The target is a DUF6036 domain-containing protein from Roseobacteraceae.

Target sequence: MRRAEVAHIVRAAKAITSEREFVLIGSQAAHLSIENLPPEMLQSGELDIYPLRHPDLADLLDGAIGEGSSFHATRGYYAQGVGPETAKLPEGWKDRAIRVSTPPMDGAVAIAPEIHDLCASKAVANRPKDREYIEAAITAKIVEPMILNKRIGQVEGVDADVLDVVRGWLSSFA

Starting nanobody, numbered sequentially along the chain: QVQLVESGGGLVQPGRSLRLSCAASGYVFRFLTMAWYRQAPGKQRELVASITSDGSTDYADSVKGRFTISRDNGKNTVYLQMNSLKPEDTAVYYCNVPGHEYWGQGTQVTVSS

Modelled complex:
Amino acid sequence: MRRAEVAHIVRAAKAITSEREFVLIGSQAAHLSIENLPPEMLQSGELDIYPLRHPDLADLLDGAIGEGSSFHATRGYYAQGVGPETAKLPEGWKDRAIRVSTPPMDGAVAIAPEIHDLCASKAVANRPKDREYIEAAITAKIVEPMILNKRIGQVEGVDADVLDVVRGWLSSFA
Amino acid sequence: QVQLVESGGGLVQPGRSLRLSCAASGYVFRFLTMAWYRQAPGKQRELVASITSDGSTDYADSVKGRFTISRDNGKNTVYLQMNSLKPEDTAVYYCNVPGHEYWGQGTQVTVSS
Repeated sequence: MRRAEVAHIVRAAKAITSEREFVLIGSQAAHLSIENLPPEMLQSGELDIYPLRHPDLADLLDGAIGEGSSFHATRGYYAQGVGPETAKLPEGWKDRAIRVSTPPMDGAVAIAPEIHDLCASKAVANRPKDREYIEAAITAKIVEPMILNKRIGQVEGVDADVLDVVRGWLSSFA
Repeated sequence: QVQLVESGGGLVQPGRSLRLSCAASGYVFRFLTMAWYRQAPGKQRELVASITSDGSTDYADSVKGRFTISRDNGKNTVYLQMNSLKPEDTAVYYCNVPGHEYWGQGTQVTVSS
């Protein structure tokens, strides 16, 4: 997915919901902070998004610009309406978040977690795709393993055996 | 790769000026709030000045009227113009994004007779 496509979805989300501020999570939220993403971080055509103040309105996005919509068929990318609990983000993530409004967003505001907070949420989800994403970010020197490990410790409600597995895996990076 | 590189420090006499530069790479620089911090020996790092993506600025009281923060989004660079330097301004100066834990090597500013 490309940065211009992220901006397009954010503008459409404002038009559909009448909301102004949107939280982006998932793999494509990195477009707000990192200029050149490696291919492994670009694979998805899905932007995970919800309105900050009225998250319940995220379902409107699925119908209008979601997977299988005419928007998706025409553009090749789509929105996934999500909620605040969809990603388990580290404590304090809002204070580190990137807050962006650009002319293509037409007065809408995109809010994305800082890259280590985003990767911490993916690490605790611990899917094969999440590990591939994080490995690419570390190899490209976008993410520092020591900082990521600290942020993982700031995610609440994570199963202890998941933490052990993730931290063991991270220790293999220099 | 993400990186922040500070430069422009040096040894100067009180009342003189220096201009610090911070070159950013790997970030979407035009989206970021950038800030200058400083740390004197044995002291905590303190915020000196900040500049938002749209150019709004804020300053620590100790430097207001003497220091000016600016940015050039075409060069991915933030600047700190430091005028009327005092011995109390002696520190290592760092640039960063507020709330982020990435720090460069910094650039030493020494103000001494």

All structures here are computational predictions, and every outcome is calculated from the predicted interface rather than measured.

## Y27R

The starting nanobody is our first reference, the design a mutant has to beat. Its Y27, in the CDR1 loop, only grazes target S33 and E35. With arginine there, the modelled interface deteriorates sharply. The binder can no longer be placed reliably on the target, a larger effect than such faint contacts explain.

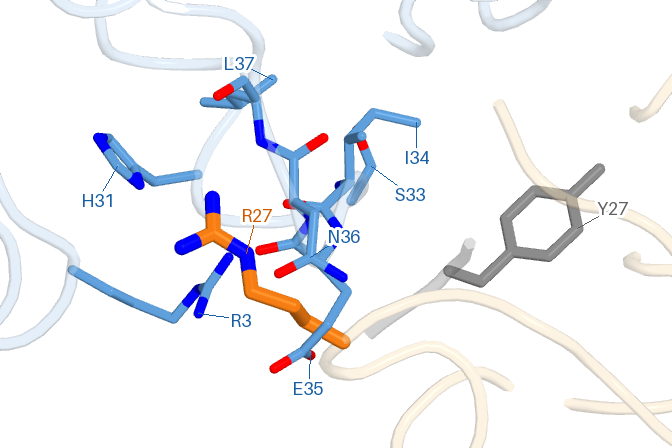
Y27R laid onto the reference pose, with the old side chain in gray, the new one in orange and target residues, including S33, I34 and E35, in blue. Throughout, dashed lines are the polar contacts of just the one model drawn; the text follows the consensus of the predictions, so the two can differ.

## Y27K

Lysine now replaces the same tyrosine, beside target S33 and E35. Again the modelled interface deteriorates badly, and no dependable pose emerges. Both substitutions trade a ring for a flexible, positive chain, so either the lost ring or the added charge could be responsible.

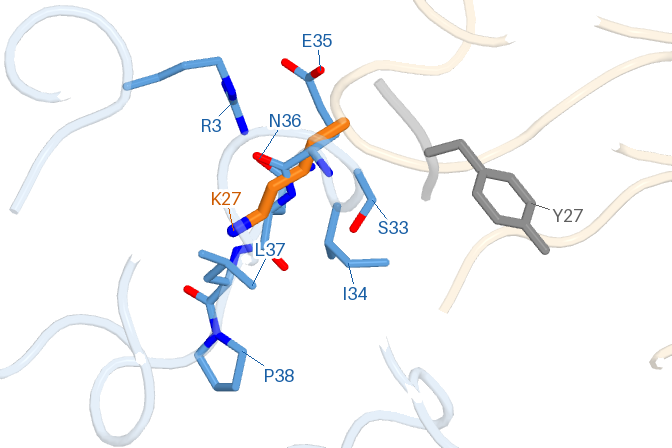
Y27K overlaid on the reference pose, near target S33, I34, E35 and N36.

## E101Y

In CDR3, binder E101 forms salt bridges with K150 and R151 on a target helix. Changing it to tyrosine makes the modelled interface much worse. The ring rests against target I147, but the salt bridges are gone, and a neutral side chain probably cannot make up for them beside this positive patch.

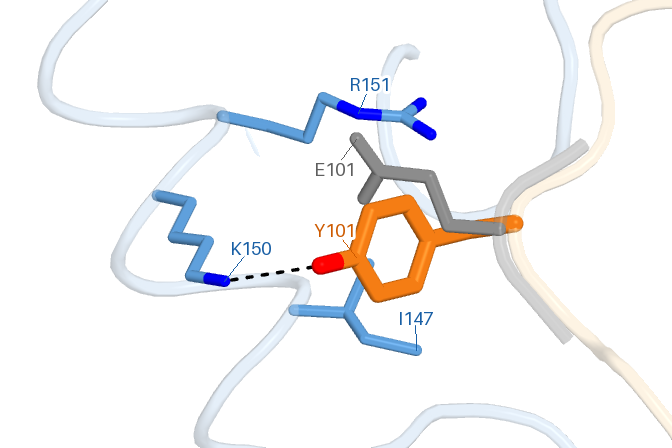
E101Y with target I147, K150 and R151.

## F31Y

Binder F31, in CDR1, nestles against target R3, L32, V100 and T102. Tyrosine adds a hydroxyl to its ring, and the modelled interface is essentially unchanged. Y31 keeps the same partners, suggesting that the hydroxyl fits but contributes little. The reference keeps phenylalanine.

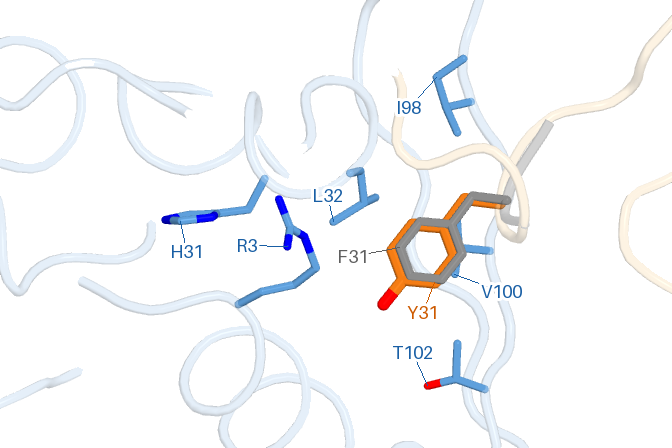
F31Y among target R3, L32, V100 and T102.

## V28M

Binder V28 lies against target S33, I34 and E35, and its backbone hydrogen-bonds to that of S33. Methionine here brings a large deterioration in the modelled interface.

M28 keeps those contacts and also reaches target R3 and L32. Meanwhile, binder R30 loses both its salt bridge to target E35 and its proximity to R3. The longer side chain may crowd its neighbour, so touching more of the target need not help.

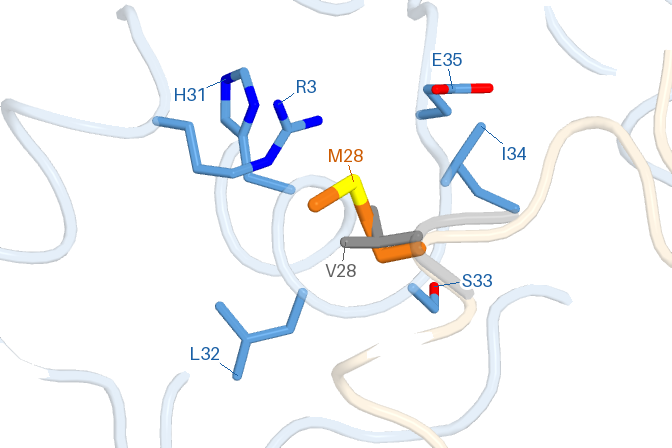
V28M beside target R3, L32, S33, I34 and E35.

## Y27A

Alanine strips the ring from binder Y27, which brushes target S33 and E35, without adding a charge. The modelled interface deteriorates steeply, leaving the binder's placement uncertain. Positive charge therefore cannot be the whole story at this position. The ring itself seems to matter, perhaps by holding CDR1 in shape.

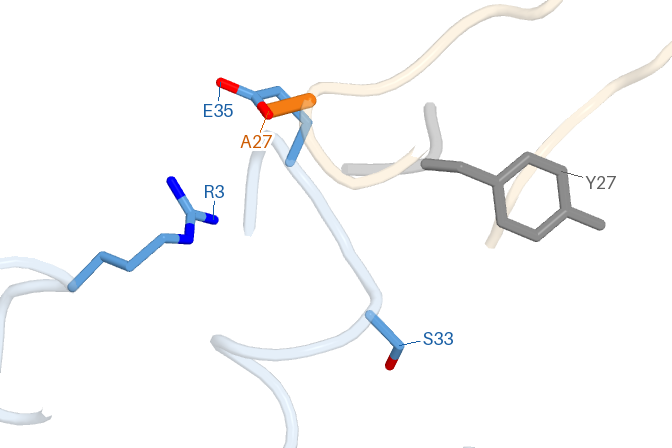
Y27A laid onto the reference pose, with target R3, S33 and E35.

## F31I

This mutant puts isoleucine in place of binder F31, the ring that meets target R3, L32, V100 and T102. The result is a far poorer modelled interface, with no trustworthy pose to inspect. Isoleucine is also hydrophobic, but its short, branched shape may be unable to cover the surface a flat ring does.

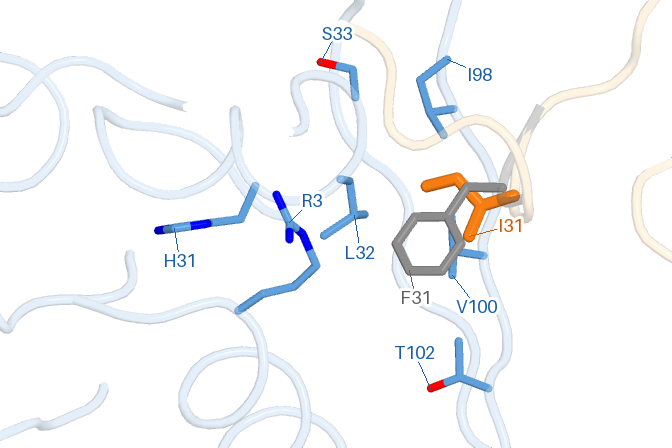
F31I overlaid on the reference pose, among target R3, L32, V100 and T102.

## G99Y

Binder G99, in CDR3, makes only glancing contact with target R96 and R151. When it becomes tyrosine, the modelled interface deteriorates severely. The prediction offers no reliable arrangement of the complex, possibly because the large ring does not fit where the loop approaches the target.

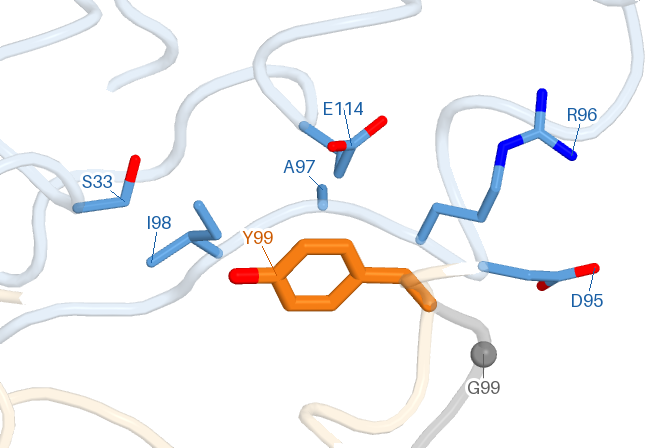
G99Y near target D95, R96, I98 and E114.

## Y102D

Further along CDR3, binder Y102 leans on target E144 and I147. Aspartate leaves the modelled interface about where it was, and the reference stands. D102 retains contact only with I147. Since a small acid does about as well, the ring is probably contributing little.

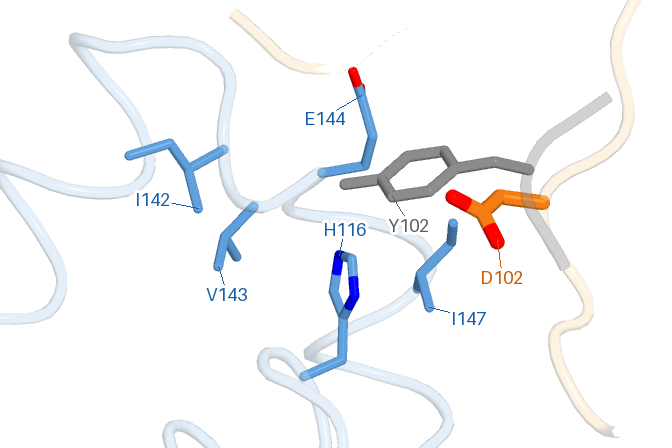
Y102D with target I142, E144 and I147.

## Y27F

Phenylalanine removes just the hydroxyl from binder Y27, at the fringe of target S33 and E35. The modelled interface holds steady, and the substitution is not carried forward. F27 makes the same faint contacts. Set against arginine, lysine and alanine, this points to the aromatic ring as the useful part, likely as a support for the binder's own loop.

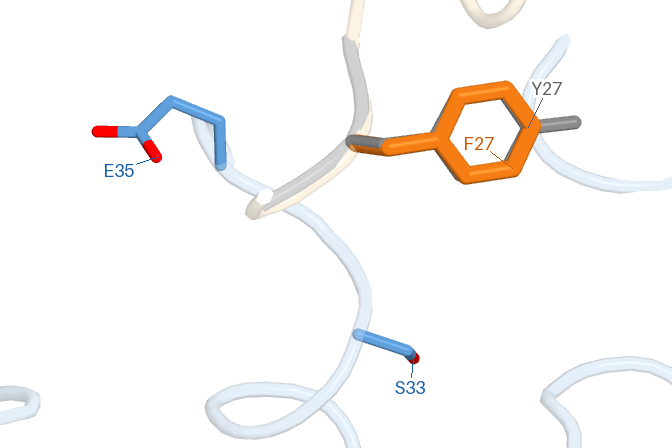
Y27F beside target S33 and E35.

## F31L

Leucine takes the place of binder F31 against target R3, L32, V100 and T102. The modelled interface deteriorates greatly.

L31 still touches V100 and T102 but misses R3 and L32. Elsewhere, binder R30 loses its salt bridge to target E35, binder L32 meets target S33, and binder E101 replaces Y102 against target I147. As with isoleucine, an aliphatic side chain seems unable to span the patch that the ring covers.

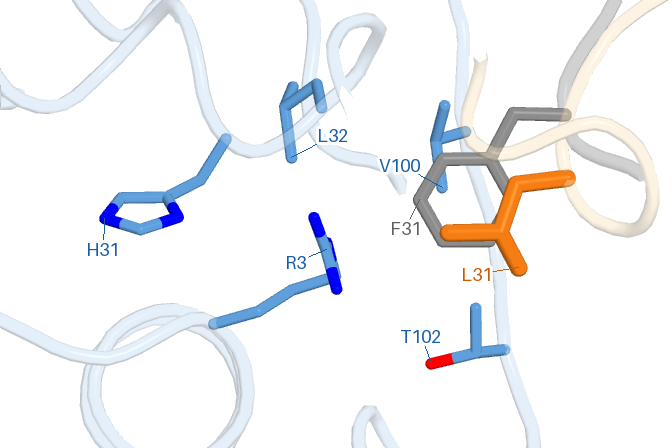
F31L among target R3, L32, V100 and T102.

## Y102R

Arginine replaces binder Y102, which rests on target E144 and I147. The modelled interface improves, and this mutant becomes the reference.

R102 gives up I147 but stays against E144, now forming a salt bridge with it, and hydrogen-bonds to the backbone of target I142. Neighbouring binder E101 also settles against target K150. The gain likely comes from a long, positive side chain that can serve both an acid and a backbone carbonyl, as neither tyrosine nor aspartate does here.

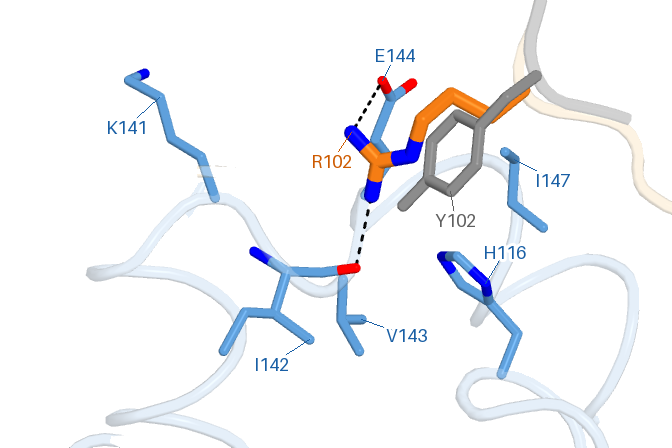
Y102R with target I142, E144 and I147.

## E101D

In the new reference, binder E101 lies against target K150 and forms salt bridges with K150 and R151. Shortening it to aspartate makes no real difference to the modelled interface, so glutamate stays. The salt bridges survive, although the snug fit against K150 goes, as does a contact between binder L32 and target I98. Negative charge appears to matter more here than length.

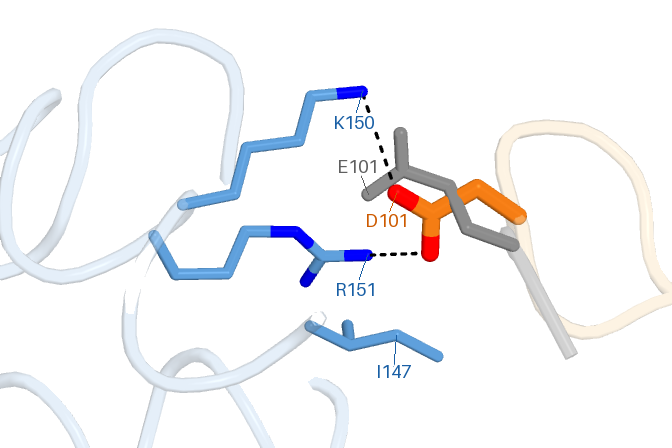
E101D with target I147, K150 and R151.

## V28Y

Tyrosine now goes in for binder V28, which sits along target S33, I34 and E35 with a backbone hydrogen bond to S33. A sharp deterioration of the modelled interface follows, and the binder has no convincing pose. Taken with methionine, this suggests little room for bulk where the backbones run so close.

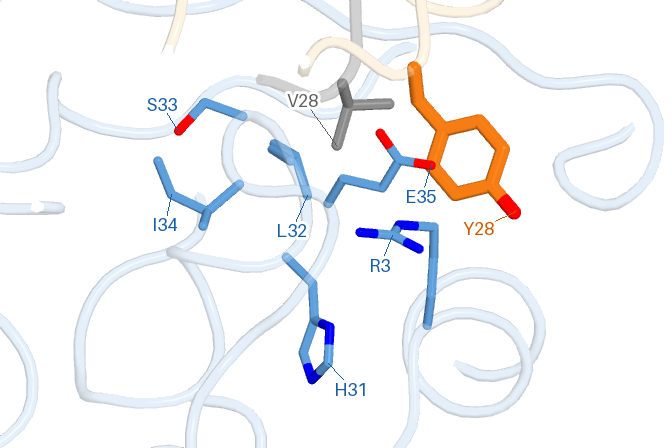
V28Y beside target L32, S33, I34 and E35.

## R30K

Binder R30 forms a salt bridge with target E35 while sitting near the like charge of target R3. With lysine, which is also positive, the modelled interface deteriorates. K30 makes no consistent contact with the target. Arginine's longer reach and broad, hydrogen-bonding tip may be what lets it engage E35.

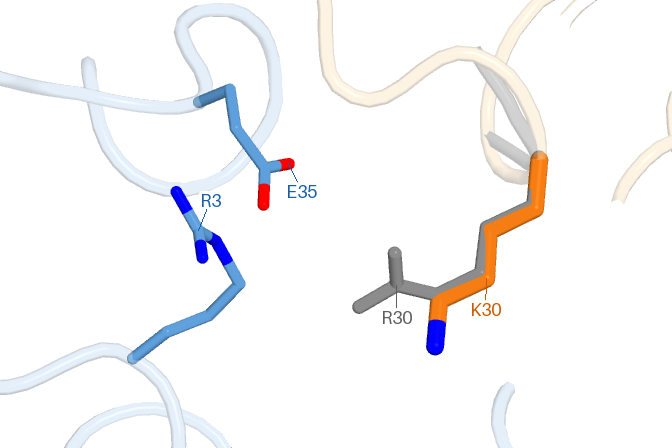
R30K with target R3 and E35.

## G99N

Asparagine replaces binder G99, which only skims target R96 and R151. The modelled interface improves, and the substitution joins Y102R in the reference. N99 fits against target D95 and hydrogen-bonds to its backbone. A compact amide can apparently use a space that is too tight for tyrosine.

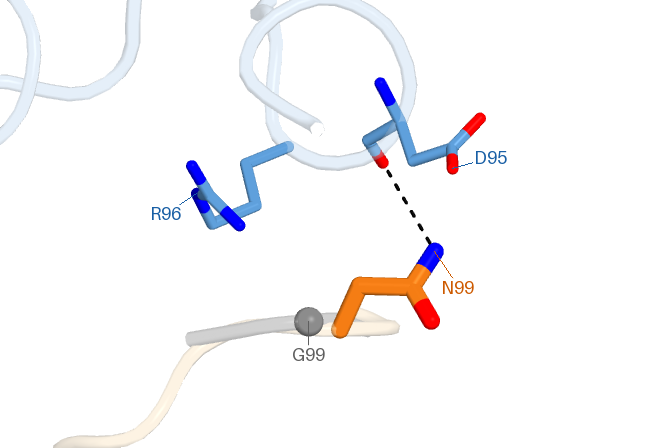
G99N beside target D95 and R96.

## What this target wants

The best design is G99N/Y102R, whose modelled interface is confidently predicted and greatly improved over the start.

Final sequence: QVQLVESGGGLVQPGRSLRLSCAASGYVFRFLTMAWYRQAPGKQRELVASITSDGSTDYADSVKGRFTISRDNGKNTVYLQMNSLKPEDTAVYYCNVPNHERWGQGTQVTVSS

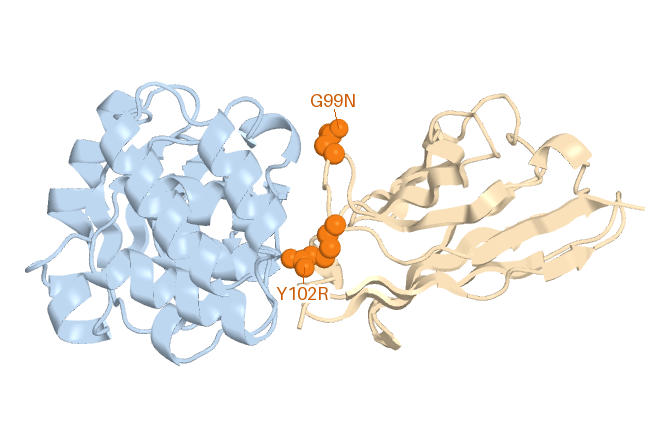
The final complex, with the target in pale blue, the binder in pale orange and the G99N/Y102R side chains as orange spheres.

The predictions favor a binder anchored by backbone-to-backbone hydrogen bonds: binder Q1 and V2 to target A140 and K141, and binder G26 and V28 to target E35 and S33. In CDR1, they favor a compact valine at 28, arginine at 30 to reach target E35, and phenylalanine or tyrosine at 31 to cover target R3, L32, V100 and T102. Position 27 also calls for an aromatic ring, even though it hardly meets the target.

In CDR3, they favor polar side chains matched to their surroundings. Binder N99 and H100 hydrogen-bond to the backbone of target D95 and R96, though no mutant tests the histidine. An acid at 101 pairs with target K150 and R151, while arginine at 102 engages target E144 and the backbone of I142.

The changes to avoid, by these predictions, are extra bulk at binder position 28, a large ring at 99, loss of the ring at 27 or 31, lysine at 30, and loss of the negative charge at 101.